# Tuning an antibody against rice glutaredoxin-C15

The target is glutaredoxin-C15 from Oryza sativa subsp. japonica: MERVAKLSTEKAVVIFTASNCPMCHTVVSLFSDLGVGAAVHELDRDPLHGRDMERDLARRLGRSPPVPAVFIAGKLVGSTDRVMSLHLAGKLVPMLKAAGAIWL

The starting antibody Fv is: VH: EVQLVQSGAEVKKPGASVKVSCKASGYTLTRYFIHWVRQAPGQGLEWIGYINPEDGDTTYRRKFQGRVTMTADTSTSTVYMELSSLRSEDTAVYYCARDLDDVLSLAYWGQGTLVTVSS VL: DVQVTQSPSSLSASVGDRVTITCRSSQSSSDSFPRDTLSWYLHKPGKAPQLLIYEASNRASGVPDRFSGSGSGTDFTLTISSLQPEDFATYYCQQDDSGRVTFGQGTKVEIK

This is the structural model for those sequences.
Amino acid sequence: MERVAKLSTEKAVVIFTASNCPMCHTVVSLFSDLGVGAAVHELDRDPLHGRDMERDLARRLGRSPPVPAVFIAGKLVGSTDRVMSLHLAGKLVPMLKAAGAIWL
Amino acid sequence: EVQLVQSGAEVKKPGASVKVSCKASGYTLTRYFIHWVRQAPGQGLEWIGYINPEDGDTTYRRKFQGRVTMTADTSTSTVYMELSSLRSEDTAVYYCARDLDDVLSLAYWGQGTLVTVSS
Amino acid sequence: DVQVTQSPSSLSASVGDRVTITCRSSQSSSDSFPRDTLSWYLHKPGKAPQLLIYEASNRASGVPDRFSGSGSGTDFTLTISSLQPEDFATYYCQQDDSGRVTFGQGTKVEIK
């Protein structure tokens, strides 16, 4: 439970993913295209902590699977639909600037 | 269309148990948590707990810990809430509810199940 | 254990009145902007609760624009700009903390 809280503050943008997750690729690519150096954690490739983190993220999002799970400035933004909605509304780039994830 | 349909009203004696069902349709049961909420006569809404039907993970409000059990049967798209050691103050309408997509707000509610506990 | 307190517990109002209900939580449940996890519900006897406002300020589908929510952190407000006959009900705020739900005690809005 504490591991998600710790890792989510590691960088300005932290994304939890799984390897068989097409929407995870889409979301990671969005941040890459915006020039963000996100930290990406693949839950299914972490045998020691991955399942506990998956359970924690599911509780925070109210759903399964809980990926992609996106944190900006240590705060949970949501999953794919939430991130895309914020971007289309013109709110995502200002959040990234405020978090120091993009400079200009 | 998302729908949650609950089992019918129950009359129970103190000390008994009750098991209320909640059948989900219009979505895949394992994708979202199911919450249980009750309202006793003259009282407000009271959260009981949730189940994650995907892996059976449950969390209960402290006052119900030890008396409530939630389970899921994915083959029938149904979750259950069982409350044991019933008391008269457990008389209430019990609701199952599901969050809105990607939002922690209970948007979809069952019709409610009246459980009456009387001697 | 997040505690949530609504004010007032009840009020009397006439059709057309502006009604304001407040909700205070003991701690913020928001993990990030814009995810203030505070919701408002309308509840009438014999019916399931109806979601009105999610994430503090967003109207749920089909909810009339006379309903609005505001606030952040620990202090939140539901406003009904012009009360209609169908709005006489009990209103609840609700906060979510990693799946744990807390409802306010409710505010009964009665016809004057």

The site is rich in arginine. VH meets a helix carrying Arg55 and Arg59, then the loop from Gly62 to Ser64, while VL reaches Val77 and Arg82. Antibody residues are marked VH or VL, and unmarked ones belong to the target. Numbering is sequential along each chain.

All structures and effects on binding here are computed, not measured. Each mutant is built on and compared with the best so far, the working design.

## Around the Arg55 and Arg59 helix

Changing VH asparagine 52 to phenylalanine and VL serine 98 to aspartate gives a mutant that ranks far worse. The ring lies against Arg55 and Ser64 but cannot make the asparagine's hydrogen bond to Ser64, and VH Phe33 loses its backbone bond to Gly62. VL Asp98 pairs with Arg59 but sits near the similarly charged Asp56. Either change could be responsible.

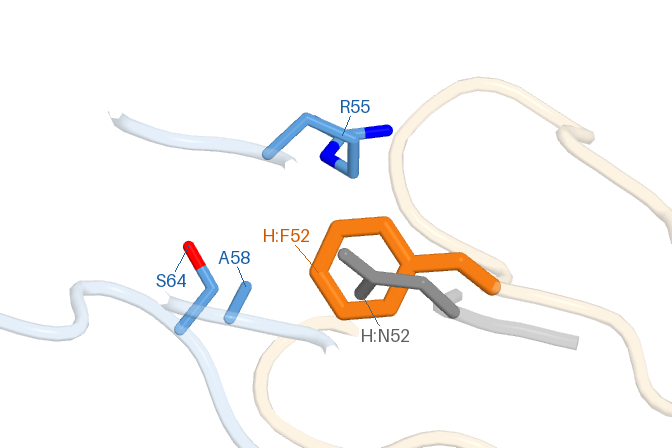
VH asparagine 52 to phenylalanine beside Arg55, Ala58 and Ser64, with the old side chain gray, the new one orange and target residues blue. The close-ups each come from a single predicted structure, whose polar contacts are dashed; the text counts only contacts that most of the models share.

With VH aspartate 99 to leucine and VL glycine 99 to tyrosine, the ranking hardly moves, so neither is kept. The leucine settles against Gly62, and the tyrosine trades a backbone bond to Arg59 for packing there and a hydrogen bond to Arg60. Losses elsewhere, including VH Leu104's contact with Leu61, may offset these gains.

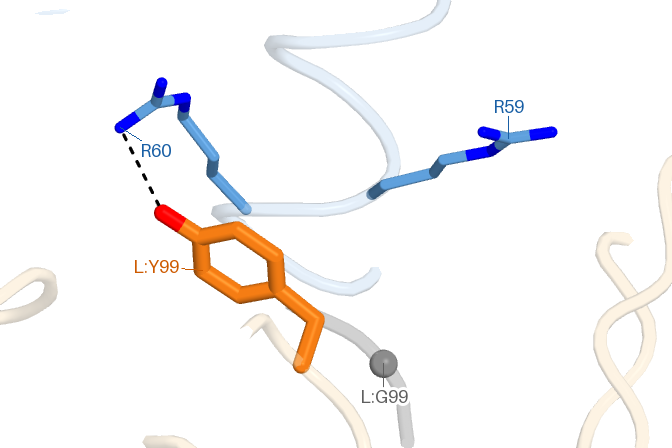
VL glycine 99 to tyrosine, with Arg59 and Arg60.

The calculation disfavors VH aspartate 55 to tryptophan combined with VL serine 32 to tryptophan. Both rings find surface to cover, the first on the helix and the second on Leu76. However, the salt bridges from VH Asp55 to Arg55 and VH Asp57 to Arg59 disappear, suggesting that bulk is a poor substitute for charge here.

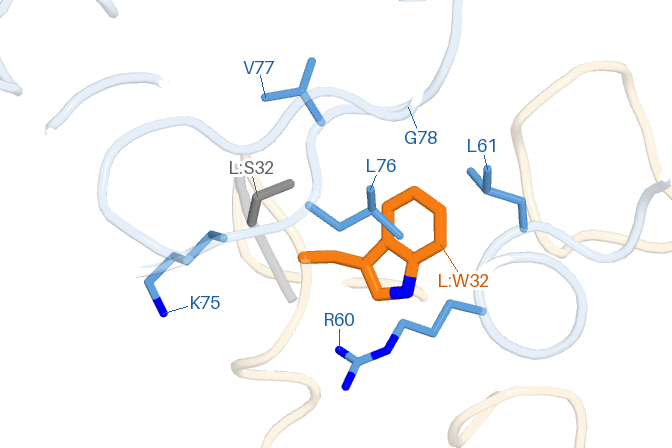
VL serine 32 to tryptophan near Lys75, Leu76 and Val77.

VH aspartate 57 to threonine plus VH leucine 104 to proline ranks about the same, and the working design stands. The threonine gives up Arg55 and Arg59, and the proline leaves Leu61. The antibody shifts and picks up contacts with Ser64 and Lys75, which may compensate.

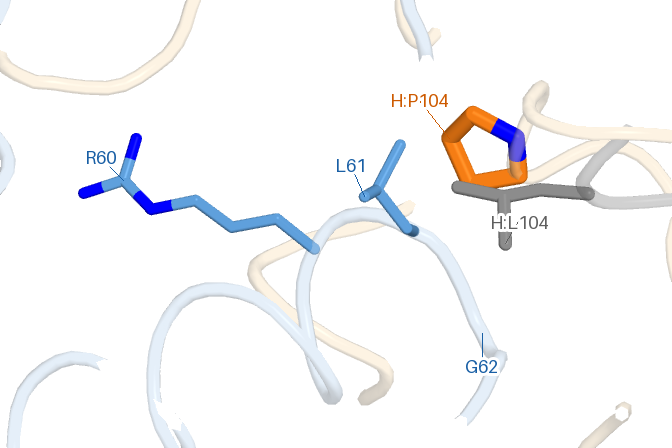
VH leucine 104 to proline beside Arg60, Leu61 and Gly62.

## The rim of the site

A mutant carrying VH glutamate 54 to tyrosine and VL phenylalanine 33 to tyrosine ranks better and becomes the working design. VH Tyr54 rests on Ser64, as the glutamate did, while VL Tyr33 reaches Met95 where the phenylalanine had no stable partner. The added packing may help, though the two effects cannot be separated.

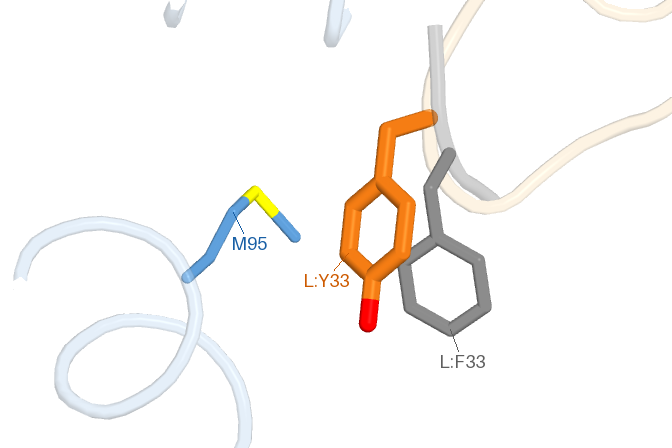
VL phenylalanine 33 to tyrosine, with Met95.

Pairing VH aspartate 101 to asparagine with VL tyrosine 33 to threonine is disfavored. Neither residue at VH 101 holds a lasting contact, and the short threonine loses Met95. VH Asp55 and VH Asp57 also lose their salt bridges to Arg55, so the cost may be spread across the interface.

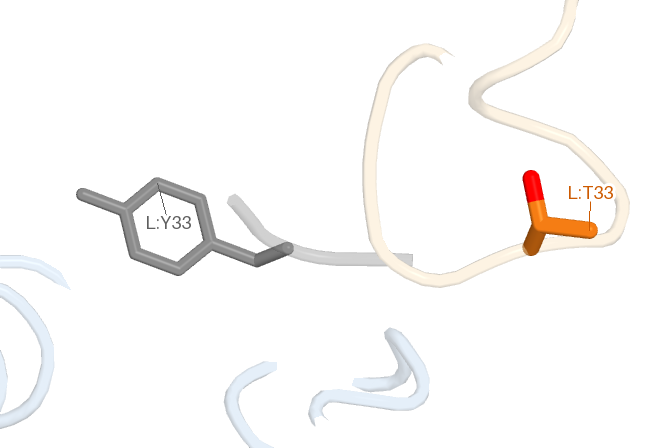
VL tyrosine 33 to threonine, with the old binder overlaid on the new pose.

## Around Arg63 and Arg82

VH aspartate 102 to threonine, together with VL serine 98 to asparagine, ranks far worse. The aspartate had a salt bridge to Arg63 and a backbone hydrogen bond to Arg82, whereas the neutral threonine only leans on Asp81. VL Asn98 also loosens the serine's contact with Arg59. The missing charge is a plausible cause.

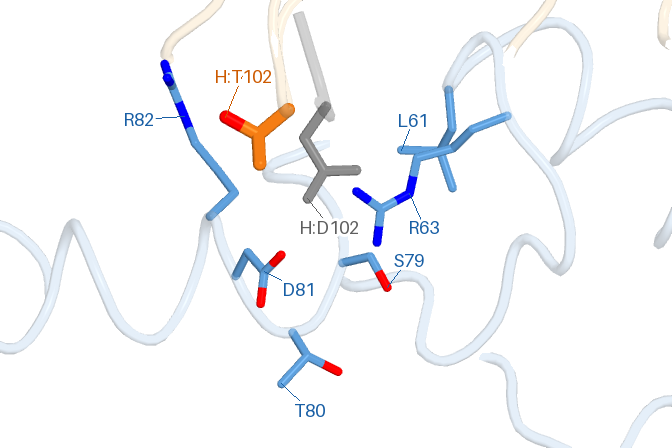
VH aspartate 102 to threonine among Arg63, Asp81 and Arg82.

Changing VH aspartate 55 to glutamate and VH aspartate 102 to lysine is strongly disfavored. The mutant cannot be placed reliably on the target, so its contacts are unknown. A positive lysine near Arg63 and Arg82 would be expected to repel both, though the longer acid at VH 55 may contribute too.

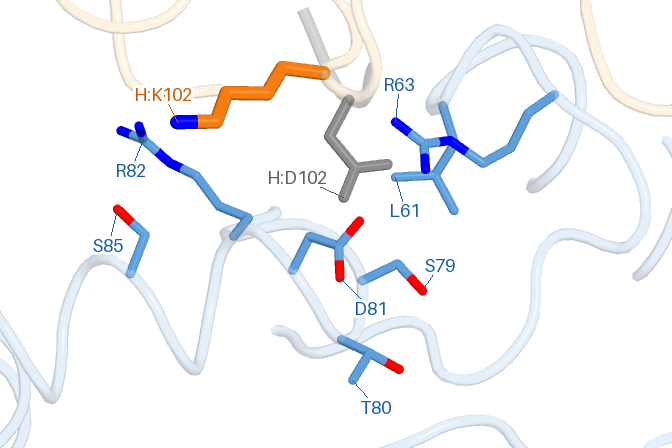
VH aspartate 102 to lysine, with Arg63, Asp81 and Arg82.

The combination of VH tyrosine 32 to phenylalanine and VH aspartate 57 to threonine ranks far worse. The ring draws back from Arg63, as does VH Phe33, and the threonine forfeits salt bridges to Arg55 and Arg59. VH Thr57 was tolerated earlier, which casts suspicion on the lost tyrosine hydroxyl, but the background and partner change were different then.

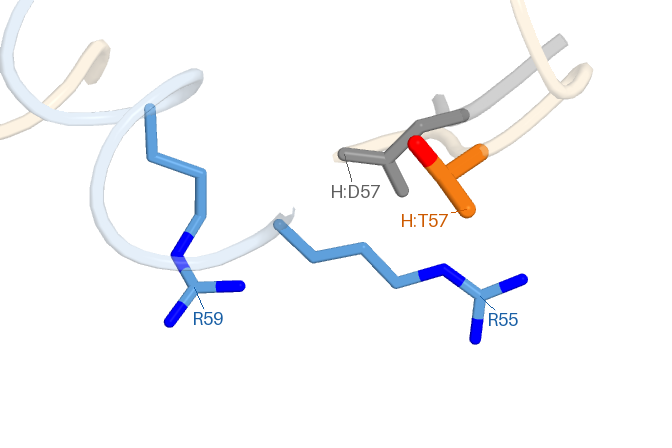
VH aspartate 57 to threonine beside Arg55 and Arg59.

VH aspartate 99 to isoleucine with VH aspartate 102 to glutamate is favored, and both carry forward. The isoleucine covers Gly62, which the aspartate only grazed. The longer glutamate keeps the Arg63 salt bridge and hydrogen bonds to the backbone of Ser79, Asp81 and Arg82. That reach may outweigh its closeness to the negative charge of Asp81.

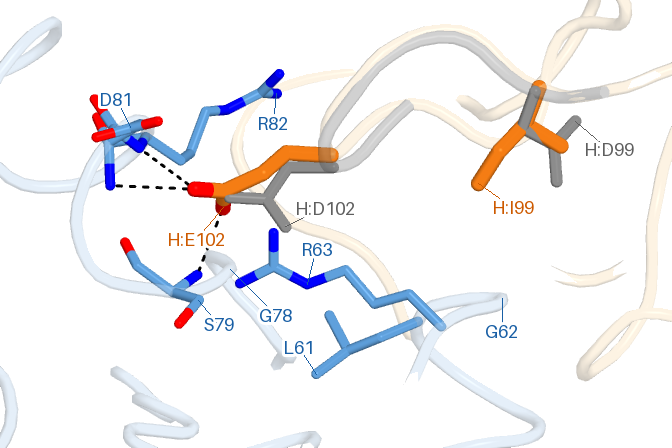
VH aspartate 99 to isoleucine and VH aspartate 102 to glutamate, with Gly62, Arg63, Ser79, Asp81 and Arg82.

## The Lys75 to Val77 strand and the VH loops

Changing VH tyrosine 54 to histidine and VL serine 32 to leucine ranks better, giving a new working design. The histidine stays against Ser64. VL Leu32 forms a backbone-to-backbone hydrogen bond with Leu76, while VL Tyr33 leaves Met95 for Leu76 and the backbone of Arg60. The VL loop appears to sit more snugly along the strand.

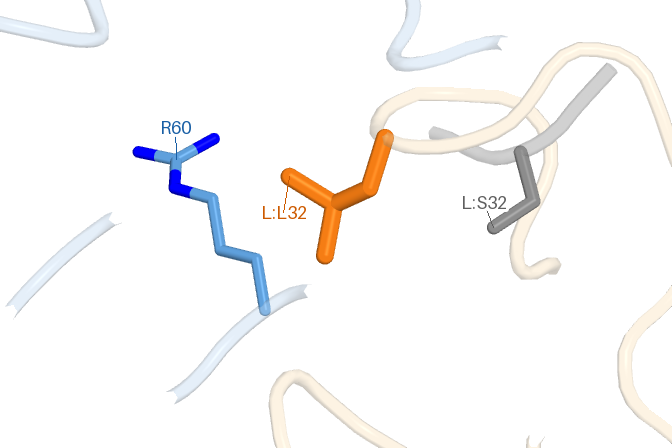
VL serine 32 to leucine near Arg60, with the old binder overlaid on the new pose.

A mutant with VH histidine 54 to tyrosine and VL aspartate 31 to leucine ranks worse. Either ring touches Ser64, and the leucine finds no partner where the aspartate merely brushed Gly74 and Lys75. These local contacts explain little, although elsewhere VH Glu102 loses its backbone bond to Arg82 and VH Leu104 leaves Leu61.

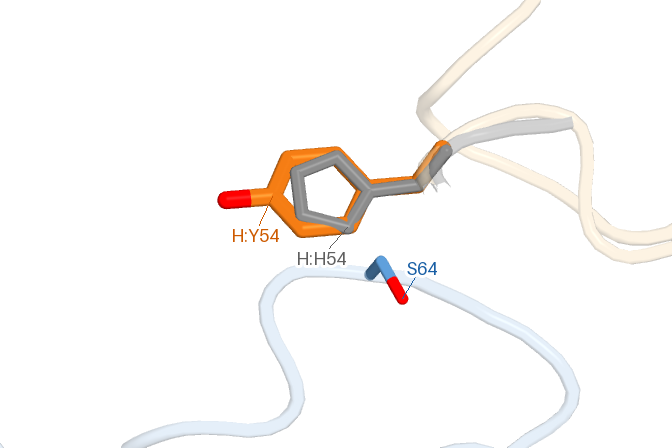
VH histidine 54 to tyrosine beside Ser64.

VH threonine 59 to glutamate plus VH glutamate 102 to threonine is disfavored by the calculation. VH Glu59 gains a salt bridge to Arg59, but VH Thr102 gives up the one to Arg63 and the glutamate's hydrogen bonds, keeping only packing against Asp81. An acid added elsewhere apparently does not replace this one.

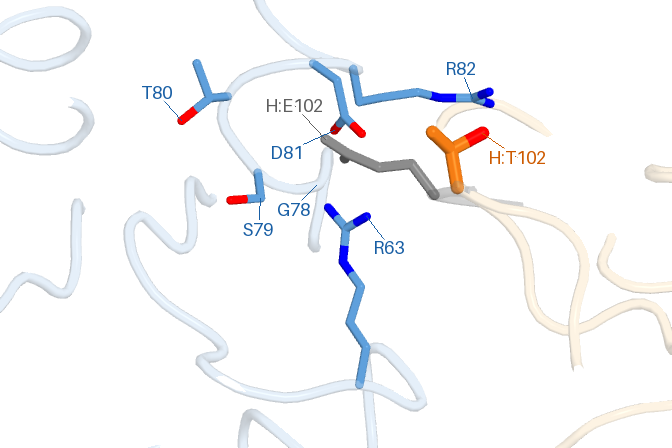
VH glutamate 102 to threonine among Arg63, Ser79, Asp81 and Arg82.

With VL aspartate 31 to lysine and VL leucine 32 to asparagine, the design ranks slightly better, and both changes stay. The lysine remains at the fringe of Gly74 and Lys75. The asparagine preserves the Leu76 backbone bond, which therefore does not need leucine. VH Glu102 loses bonds to Ser79 and Asp81, so the contacts leave the small gain unexplained.

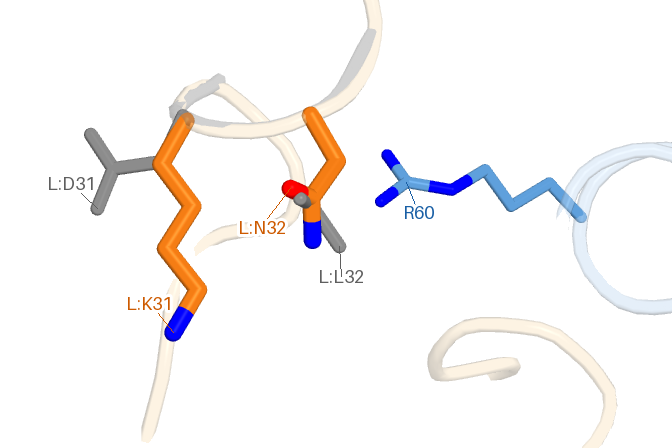
VL aspartate 31 to lysine and VL leucine 32 to asparagine, with Arg60.

Changing VL arginine 35 to phenylalanine and VL serine 98 to asparagine leaves the ranking essentially level, and neither is adopted. The phenylalanine lies against Arg82 without the arginine's charge repulsion but loses the hydrogen bond to the Val77 backbone, perhaps an even trade. VL Asn98 rests against Arg60.

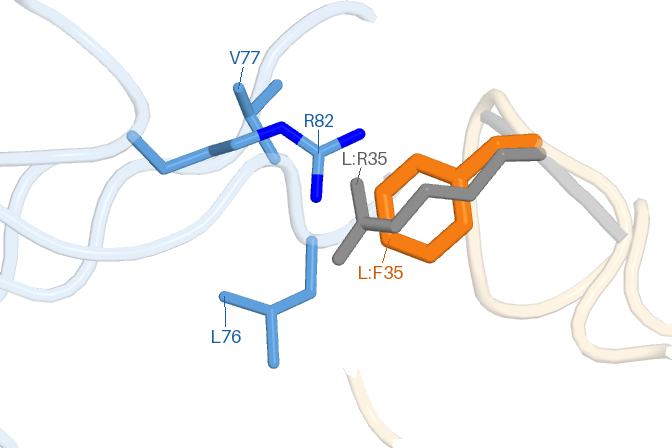
VL arginine 35 to phenylalanine beside Leu76, Val77 and Arg82.

## What this surface asks of a binder

The best design overall ranks far better than the start: VH: EVQLVQSGAEVKKPGASVKVSCKASGYTLTRYFIHWVRQAPGQGLEWIGYINPHDGDTTYRRKFQGRVTMTADTSTSTVYMELSSLRSEDTAVYYCARILDEVLSLAYWGQGTLVTVSS VL: DVQVTQSPSSLSASVGDRVTITCRSSQSSSKNYPRDTLSWYLHKPGKAPQLLIYEASNRASGVPDRFSGSGSGTDFTLTISSLQPEDFATYYCQQDDSGRVTFGQGTKVEIK

It carries VH His54, VH Ile99, VH Glu102, VL Lys31, VL Asn32 and VL Tyr33, and its interface is predicted with confidence.

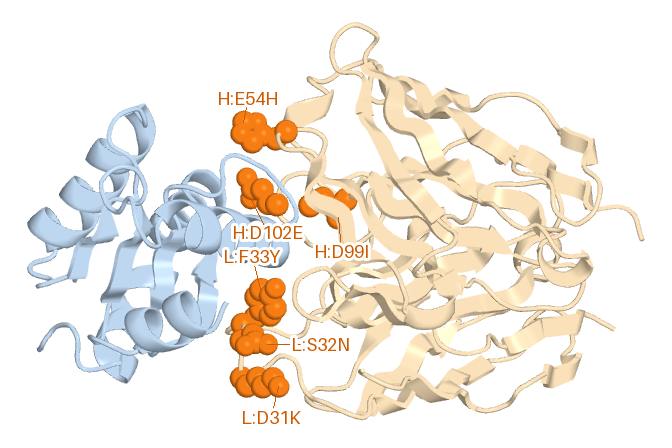
The final complex, with the target pale blue, the binder pale orange and side chains that differ from the start as orange spheres.

The predictions favor acids facing this basic site: VH Asp55 at Arg55, VH Asp57 at Arg59 and VL Glu55 at Arg82. The clearest pattern is at VH 102, where every mutant lacking an acid ranks worse. Charge pairing may not be the whole reason, since the final model shows VH Glu102 against Asp81 and Arg82 without its Arg63 salt bridge.

Around Leu61 to Ser64, the favored designs keep aromatic VH Tyr32 and VH Phe33, hydrogen-bonding VH Asn52, and nonpolar VH Ile99 and VH Leu104. Along Lys75 to Val77, they use backbone hydrogen bonds from the VL loop and packing from VL Tyr33 and VL Pro34.

Because changes came in pairs, advice on single positions is an inference. The predictions argue against threonine or lysine at VH 102, large rings in place of VH Asn52 or VH Asp55, and trimming the tyrosines at VH 32 or VL 33.